# Nanobody on the Leu7–Leu107 face of UPF0235 protein Mvol_0252

The surface covered here belongs to UPF0235 protein Mvol_0252 from Methanococcus voltae, and the chain shown may be one domain of it. It combines helix, strand and loop: a greasy center of leucines and isoleucines, ringed by charged and polar residues. The binder is a nanobody, a single antibody domain that makes contact mainly through its three CDR loops. Structures and binding effects alike are computed, the effects being judged from modelled complexes and how well their interfaces score; nothing is measured.

Target sequence: MSKSAELTKLLDEVVKEASNGVYVNIDVSTNAKKNEIGKINEWRKRLEIRIKQQPVEGKANKAILKFIKSELNLKTDVEIATGSTNSQKTLFFKDLDKNTILKKLNLLNSID

Starting nanobody: EVQLVESGGGLVQAGGSLRLSCVASGITIKNLWMAWYRQPPGNERDWVATILFQNTHYADSVKGRFTVSRDNAKNTLYLQMNSLEPEDTATYYCWDHVNKIWGQGTLVTVSS

This is the structural model for those sequences.
């Protein structure tokens, strides 16, 4: 399997389309120097999200959701579908499709 | 108009180092799935390195000697090449995997 095919398969494990939205599997790092998208953990098949906030009482969760909404320039709120108390979380993007999320991540061209 | 412009190639003795740059215009390279390829004289283009988010991957022949990176503020992809060998002689190309765009290439010649 080519490197390109391997990375495509990895992305398909991280970003999953559902009937009414898109799930994105993430791994959260707190106490970071800045808010940013990090690496894909190729073993766990999760995209690292780095957040400056400390891992206290949902502050990290609020920071993650605010960061992702802003980073992807979304009009609607992002939800935490699973893992609200866990570094390994799944985000849900209601009423969006996979291609829209990939375009906003700069992973799919938007030119017809 | 989307363009990738490589620079930094030249003549270098075996054991030397060079840093190639690929300046992008008309697109933002943040998170973008990009790669470096090289075409030795009289041969096909060979994959060298890939970057996707902050994940990097390397061909076995360059692993440990070459480092791919990017500077989002300068919208520039880099290839740091250390411990150069005559077999590294090639035209090096920047590749935007998402938009399927090649740069024009920069020639690296490594003398023994």
């Amino acid at each position: 399997m080519s490197k390109s095919a391997e990375l495509t398969k990895l992305l398909d494990e991280v970003v999953k389309e559902a009937s009414n939205g898109v799930y994105v599997n993430i791994d959260v790092s707190t106490n970071a120097k800045k808010n940013e998208i990090g690496k894909i953990n190729e073993w766990r098949k999760r995209l690292e999200i780095r957040i400056k906030q400390q891992p206290v009482e949902g502050k990290a969760n609020k920071a993650i959701l605010k960061f992702i909404k802003s980073e992807l320039n979304l009009k609607t709120d992002v939800e935490i579908a699973t893992g609200s108390t866990n570094s390994q979380k799944t985000l849900f993007f209601k009423d969006l499709d996979k291609n829209t999320i990939l375009k906003k991540l700069n992973l799919l061209n938007s030119i017809d | 108009e989307v363009q990738l412009v490589e620079s930094g190639g030249g003549l270098v003795q075996a054991g030397g180092s060079l840093r190639l740059s690929c300046v992008a215009s008309g697109i933002t390279i943040k998170n973008l799935w990009m790669a470096w390829y090289r075409q030795p004289p009289g041969n096909e283009r060979d994959w060298v390195a890939t970057i996707l988010f902050q994940n990097t991957h390397y061909a076995d022949s360059v692993k440990g000697r070459f480092t791919v990176s990017r500077d989002n503020a300068k919208n520039t992809l880099y290839l740091q090449m250390n411990s150069l060998e005559p077999e590294d002689t090639a035209t090096y190309y920047c590749w935007d995997h998402v938009n399927k765009i090649w740069g024009q290439g920069t020639l690296v010649t490594v003398s023994s």

Residues are numbered sequentially along each chain, not by an antibody scheme.

In the starting model, the nanobody's Trp33 (CDR1) and Leu52 (CDR2) lie on the target's helical Leu7 and Leu11, while Phe53 (CDR2) sits among Ile37, Ile40, Leu47, Leu105 and Leu107. Around this core, Lys30 (CDR1) forms a salt bridge with the target's Glu71, Gln54 (CDR2) hydrogen-bonds to Glu36 and Arg50, and His57 (CDR2) reaches Glu42. Leu32 (CDR1) rests on Asn106, and Val98 (CDR3) covers Leu107, Leu108 and Asn109. Each variant below is compared with the incumbent, the best design so far, which at first is this starting nanobody.

## 1. W33L

The first mutation swaps CDR1's Trp33 for leucine, and it is expected to hurt. The incumbent stays. Trp33 lies against the target's Ser4, Leu7, Thr8 and Leu11, a mostly greasy patch of helix. With leucine, the model no longer settles on a trustworthy placement, so no new contacts can be read. A likely reason is size: leucine is still greasy but offers less surface than tryptophan.

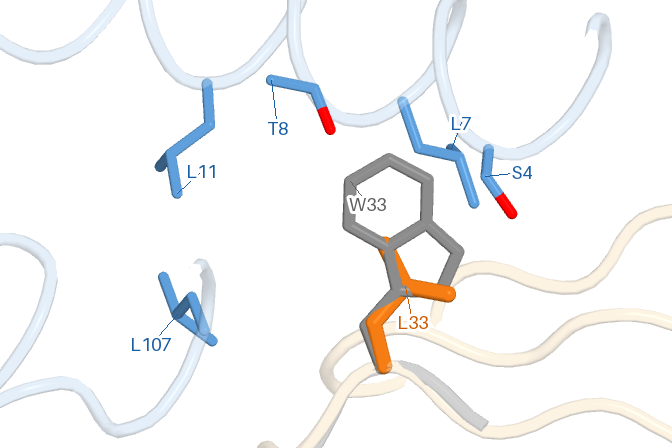
W33L in close-up, with the old side chain gray, the new one orange, and the target's Ser4, Leu7, Thr8, Leu11 and Leu107 blue. The close-ups each come from a single predicted structure, whose polar contacts are dashed; only those that persist from model to model count as bonds in the text.

## 2. L32Q

Next door in CDR1, L32Q replaces a greasy side chain with a polar one of similar length. It is computed to be strongly unfavorable, and the incumbent is kept. Leu32 touches only the target's Asn106, so a polar partner might look suitable there. Yet the predicted complex loses its confident arrangement, and that one contact does not explain so large a drop.

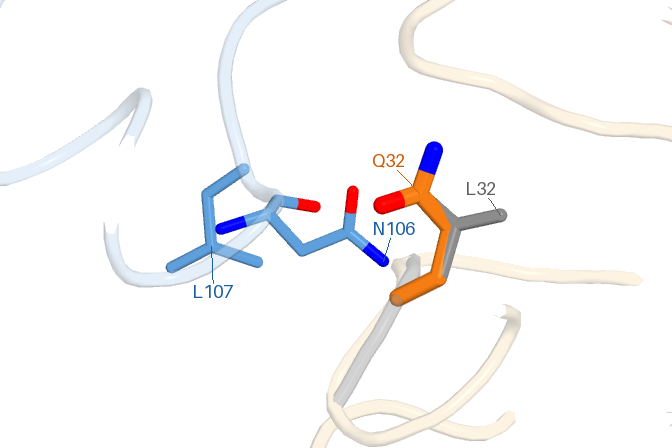
L32Q laid onto the earlier design's pose, near the target's Asn106 and Leu107.

## 3. L52T

In CDR2, L52T trades leucine for the smaller, more polar threonine. The mutation is expected to hurt badly, so it is not carried forward. In the incumbent, Leu52 sits against three target leucines: Leu7, Leu11 and Leu107. No reliable pose emerges for the threonine variant. The plausible reason is that threonine brings less greasy surface, and a hydroxyl group, to a wholly greasy neighborhood.

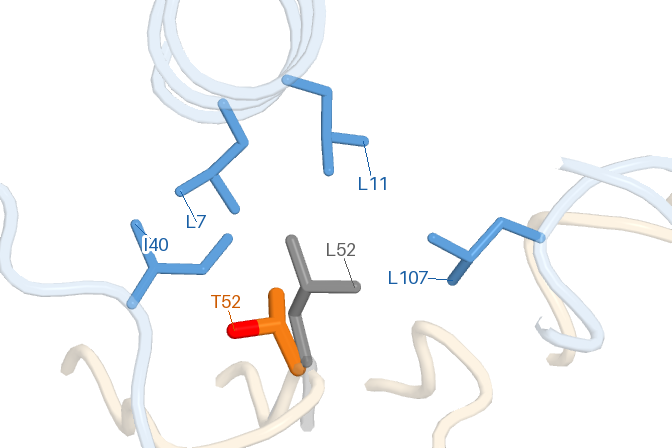
L52T laid onto the earlier design's pose, with the target's Leu7, Leu11, Ile40 and Leu107 drawn.

## 4. L32F

This variant returns to position 32 in CDR1 and puts in phenylalanine, which is greasy like leucine but larger and aromatic. It is computed to be highly unfavorable; the incumbent remains in place. Leu32's contact is again just the target's Asn106, and the phenylalanine version has no dependable pose to compare with it. The added bulk may fit poorly, but the contacts cannot confirm that.

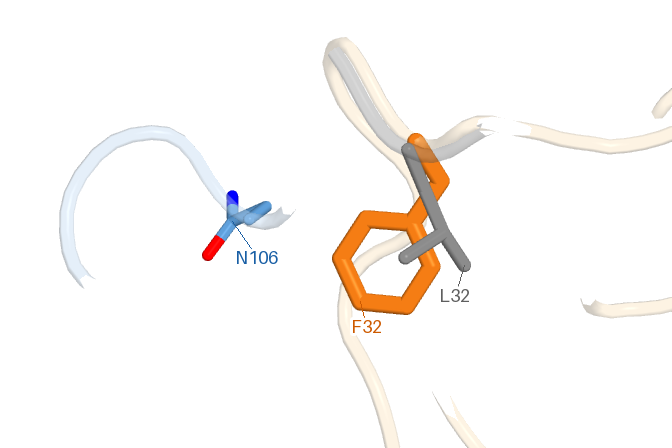
L32F in close-up beside the target's Asn106.

## 5. W33V

W33V takes CDR1's tryptophan down to valine, a small, branched, greasy residue. It is expected to hurt a great deal, and the incumbent does not change. The contacts at stake are those of Trp33 with the target's Ser4, Leu7, Thr8 and Leu11. The model finds no firm placement for the valine variant. Size again offers a reasonable inference, since valine covers even less of the helix than leucine would.

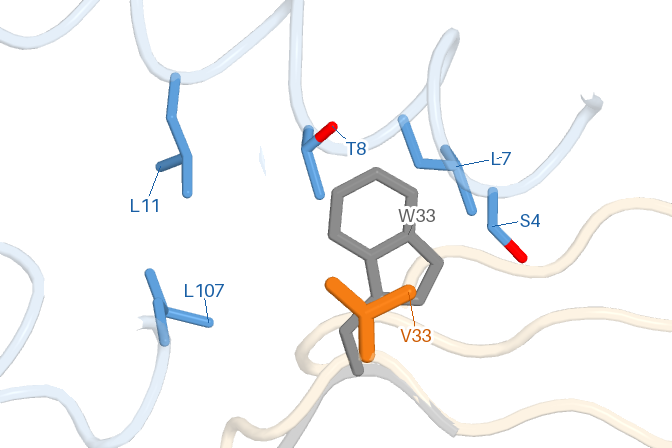
W33V in close-up, with the target's Ser4, Leu7, Thr8, Leu11 and Leu107 drawn.

## 6. H57Y

At the far end of CDR2, H57Y exchanges histidine for tyrosine, a larger aromatic ring with a hydroxyl group. It is expected to help, and H57Y joins the incumbent. His57 lies on the target's Lys3 and Leu7 and hydrogen-bonds to Glu42. Tyr57 keeps all of this and also rests against Glu42, although the binder's Asn55 loses its own hydrogen bond to that residue. The gain probably comes from the larger ring, which adds contact without giving up the polar link.

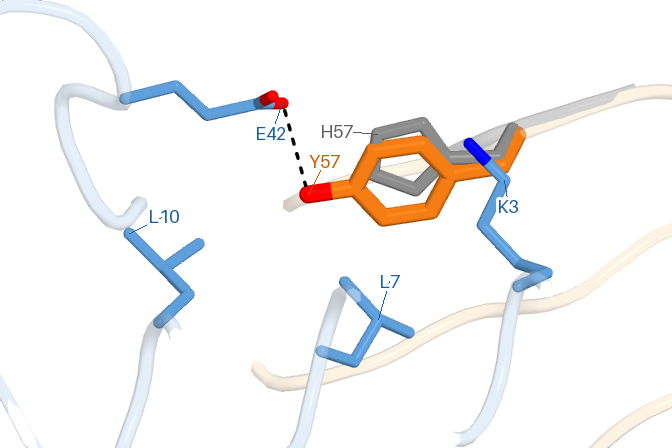
H57Y in close-up, with the target's Lys3, Leu7, Leu10 and Glu42 drawn.

## 7. N99D

N99D, in CDR3, turns a neutral side chain into a negatively charged one of nearly the same size. The mutation is computed to be unfavorable, so the incumbent with Tyr57 stands. Asn99 only grazes the target's Asn109, and Asp99 does the same. The listed contacts therefore give no explanation for the loss.

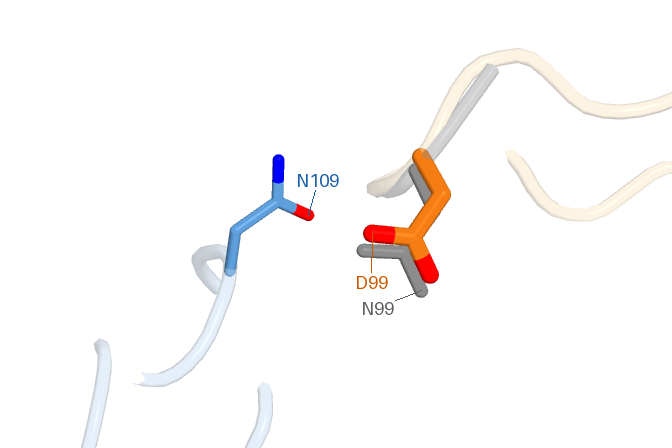
N99D in close-up beside the target's Asn109.

## 8. N99T

The same CDR3 position now receives threonine, which is polar but uncharged. N99T is predicted to make little difference, and it is not adopted. Thr99 grazes the target's Asn109 just as Asn99 does. Elsewhere, the binder's His97 loses its hydrogen bond to the target's Ser4, apparently at little cost. Such a light contact leaves little for a change of side chain to improve or spoil.

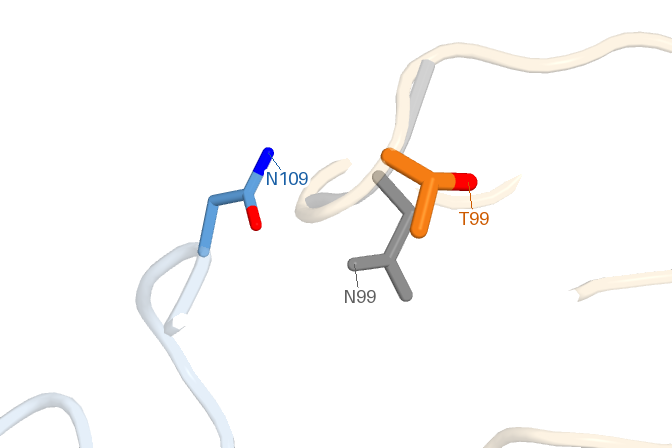
N99T in close-up beside the target's Asn109.

## 9. N31Y

In CDR1, N31Y replaces a short polar side chain with a large aromatic one that can still hydrogen-bond. It is expected to help greatly, and the incumbent now carries both Tyr57 and Tyr31. Asn31 only skims the target's Ile37, Leu105 and Leu107. Tyr31 settles firmly against Ile37, Leu105 and Glu71, and hydrogen-bonds to Glu71 as well. Tyrosine plausibly suits this mixed spot because its ring can cover greasy residues while its hydroxyl group meets an acidic one.

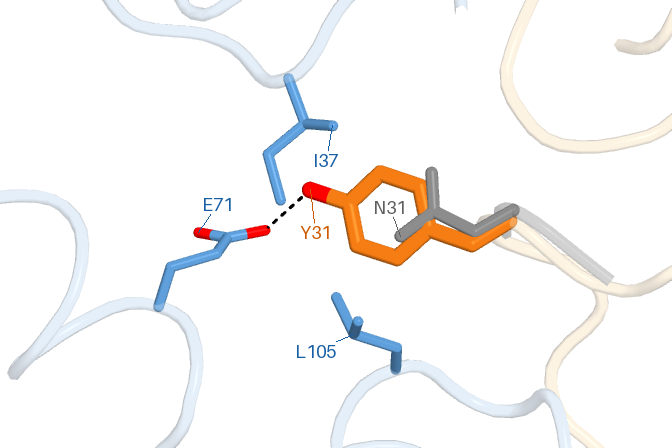
N31Y in close-up, with the target's Ile37, Glu71 and Leu105 drawn.

## 10. N99S

Against the new incumbent, N99S shortens the CDR3 side chain from asparagine to serine. The variant is computed to be unfavorable and is set aside. Asn99 now hydrogen-bonds to the target's Asn109, a link absent from the models before Tyr31 arrived. Ser99 loses that bond and merely grazes Asn109. Serine's shorter reach may well be the cause.

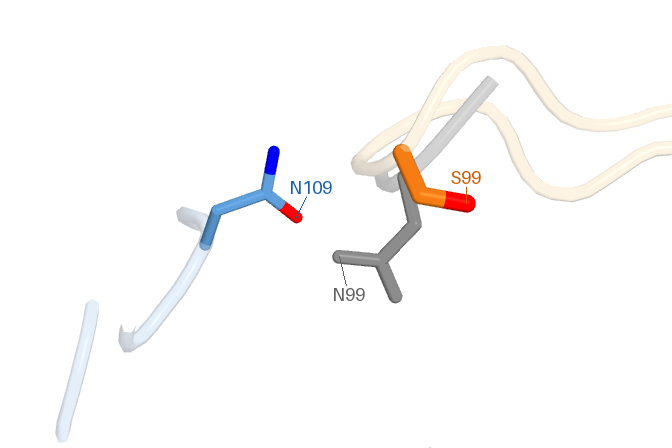
N99S in close-up beside the target's Asn109.

## 11. L32R

L32R puts a long, positively charged side chain where CDR1 has leucine. It is expected to help, and the incumbent becomes the design with Tyr57, Tyr31 and Arg32. Leu32 only rests on the target's Asn106. Arg32 keeps that contact, and its side chain hydrogen-bonds to the backbone of Asn106 and to Asn109. Thr28 of the binder gives up its backbone hydrogen bond to Asn106 but now lies against it.

Arginine's length and several hydrogen-bonding groups probably suit this polar edge. Polarity alone is not a sufficient account, since glutamine fared very badly here, though in the starting design rather than this one.

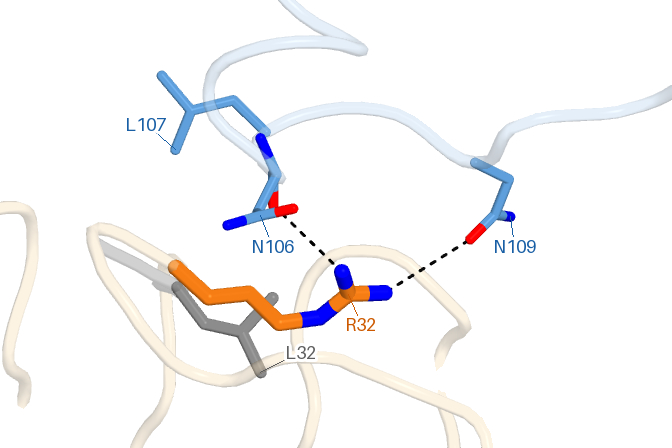
L32R in close-up, with the target's Asn106, Leu107 and Asn109 drawn.

## 12. N99D

N99D is tried again, now beside Tyr31 and Arg32. This time it is predicted to be roughly neutral, and the incumbent keeps Asn99. Both side chains hydrogen-bond to the target's Asn109. Around them, Arg32 gives up its bond to Asn109 and binds the side chain of Asn106 instead of its backbone, while Thr28 regains its backbone bond to Asn106. Holding on to the Asn109 bond may be why the swap is tolerated here.

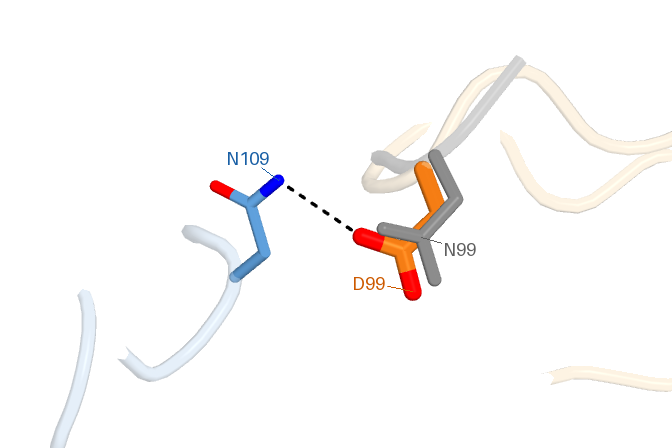
N99D in close-up beside the target's Asn109, in the later design.

## 13. W33L

This is a second look at W33L in CDR1, on the improved incumbent. The mutation is expected to leave binding about level, so Trp33 stays. Leu33 touches only the target's Ser4, giving up Leu7, Thr8 and Leu11. In partial exchange, the binder's Thr50 gains contact with Lys3, and His97 with Ser4. The improved design seems better able to absorb the loss of the large ring, but three mutations separate it from the start, so none can be singled out.

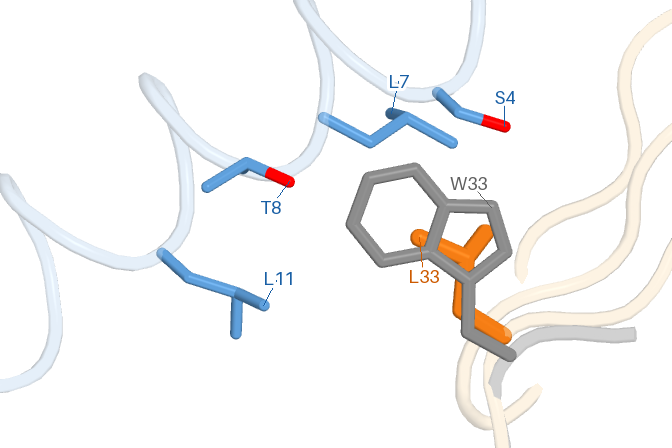
W33L in close-up in the later design, with the target's Ser4, Leu7, Thr8 and Leu11 drawn.

## 14. T28N

T28N, at the start of CDR1, swaps one small polar residue for a slightly larger one. Predicted binding hardly moves, and the incumbent is retained. Thr28 lies against the target's Asn106, and so does Asn28. With the contact unchanged and both side chains polar, a near-neutral result is unsurprising.

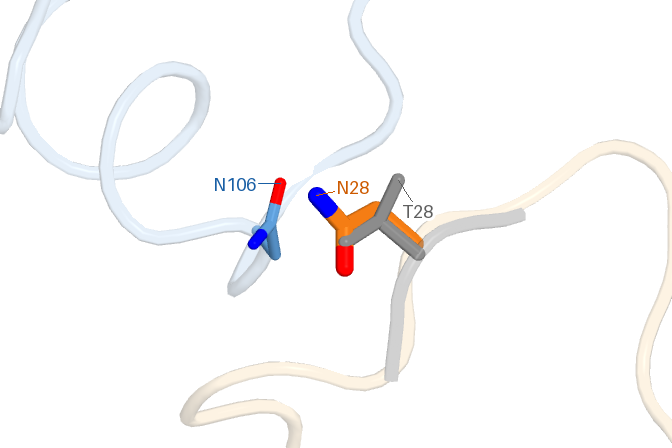
T28N in close-up beside the target's Asn106.

## 15. Q54K

In CDR2, Q54K replaces a neutral, polar side chain with a positively charged one. It is computed to be neither favorable nor unfavorable to any clear degree, and Gln54 remains. Gln54 hydrogen-bonds to the target's Glu36 and Arg50 and to the backbone of Ile37, while resting on Gly38 and Lys39. Lys54 keeps the last two contacts and forms a salt bridge with Glu36, but it loses the hydrogen bonds and sits close to Arg50, a like charge. Trp47 of the binder also loses its contact with Lys3. Attraction to Glu36 and repulsion from Arg50 may roughly cancel.

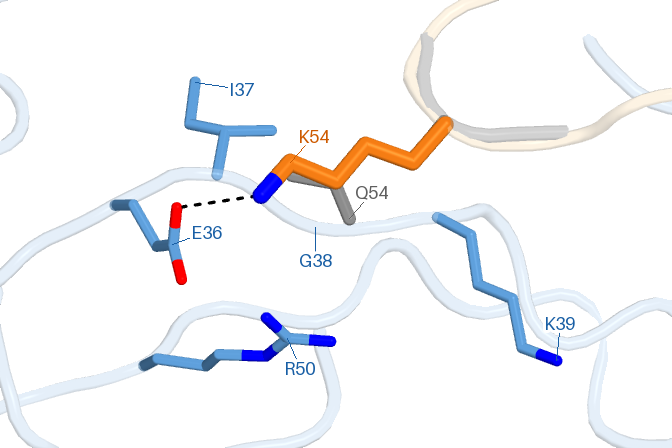
Q54K in close-up, with the target's Glu36, Ile37, Gly38, Lys39 and Arg50 drawn.

## 16. K30R

K30R exchanges one positively charged CDR1 residue for another. The variant is expected to perform about as well as the incumbent, which keeps Lys30. Both residues form a salt bridge with the target's Glu71, and both hydrogen-bond to Asn106 through their own backbone. Small rearrangements follow at Thr28, Arg32 and Leu52. The preserved charge is the simplest explanation for the even result.

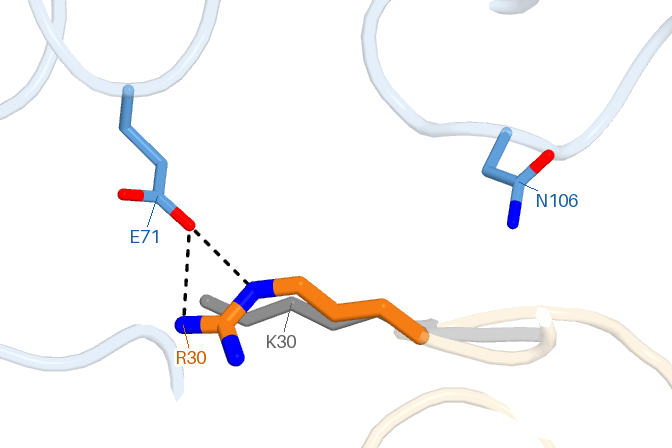
K30R in close-up, with the target's Glu71 and Asn106 drawn.

## 17. W33Y

W33Y keeps an aromatic ring in CDR1 but makes it smaller and adds a hydroxyl group. It is expected to hurt, and the incumbent is unchanged. Tyr33 still touches the target's Ser4 and Leu7 but loses Thr8 and Leu11, while the binder's Trp47 lets go of Lys3. Those losses look like a cause, yet Leu33 gives up even more direct contact in this same design and stays level. The contacts alone do not settle the matter.

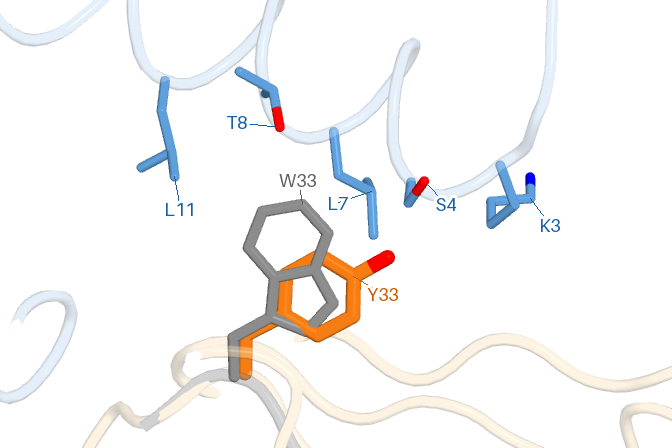
W33Y in close-up, with the target's Lys3, Ser4, Leu7, Thr8 and Leu11 drawn.

## The resulting design

The best design overall carries H57Y, N31Y and L32R, and is predicted to bind far better than the starting nanobody. Its modelled interface is confident.

Final nanobody: EVQLVESGGGLVQAGGSLRLSCVASGITIKYRWMAWYRQPPGNERDWVATILFQNTYYADSVKGRFTVSRDNAKNTLYLQMNSLEPEDTATYYCWDHVNKIWGQGTLVTVSS

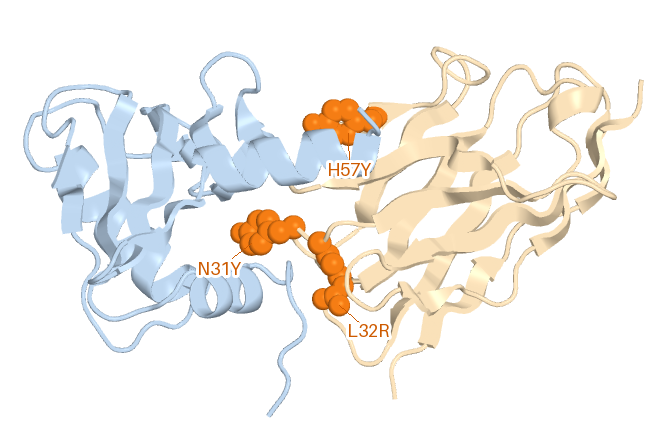
The whole final complex, with the target pale blue, the binder pale orange, and the side chains that differ from the start shown as orange spheres.

## What this target wants from a binder

The predictions favor a greasy center with polar and charged contacts around it. At position 52, facing the target's Leu7 and Leu11, they favor leucine over threonine. At 33, tryptophan is the safest choice: valine and tyrosine are expected to hurt, while leucine hurts in the starting design but is tolerated in the improved one. Phe53 fills the pocket lined by Ile37, Ile40, Leu47, Leu105 and Leu107 in the models, but no replacement has been tested.

The clearest gains come from aromatic residues that can also hydrogen-bond. Tyrosine is favored at 31, where it meets Ile37, Leu105 and Glu71, and at 57, where it spans Lys3, Leu7 and Glu42. Position 32 faces polar Asn106 and Asn109 and favors arginine. Glutamine and phenylalanine look poor there, though both were judged before the two tyrosines were in place.

Near Glu71, position 30 wants a positive charge, and lysine and arginine serve about equally. Position 54 accepts glutamine or lysine, with Arg50 close enough to make added positive charge a mixed blessing. Position 28 tolerates threonine or asparagine. At 99, asparagine is a sound default: serine is expected to hurt, threonine is about neutral, and aspartate depends on the surrounding design.

What to avoid, on these predictions, is shrinking the greasy contacts over the Leu7 and Leu11 helix, or assuming that any polar residue will do at the Asn106 edge. A verdict reached in one design is also worth rechecking after the interface changes, as W33L and N99D both show.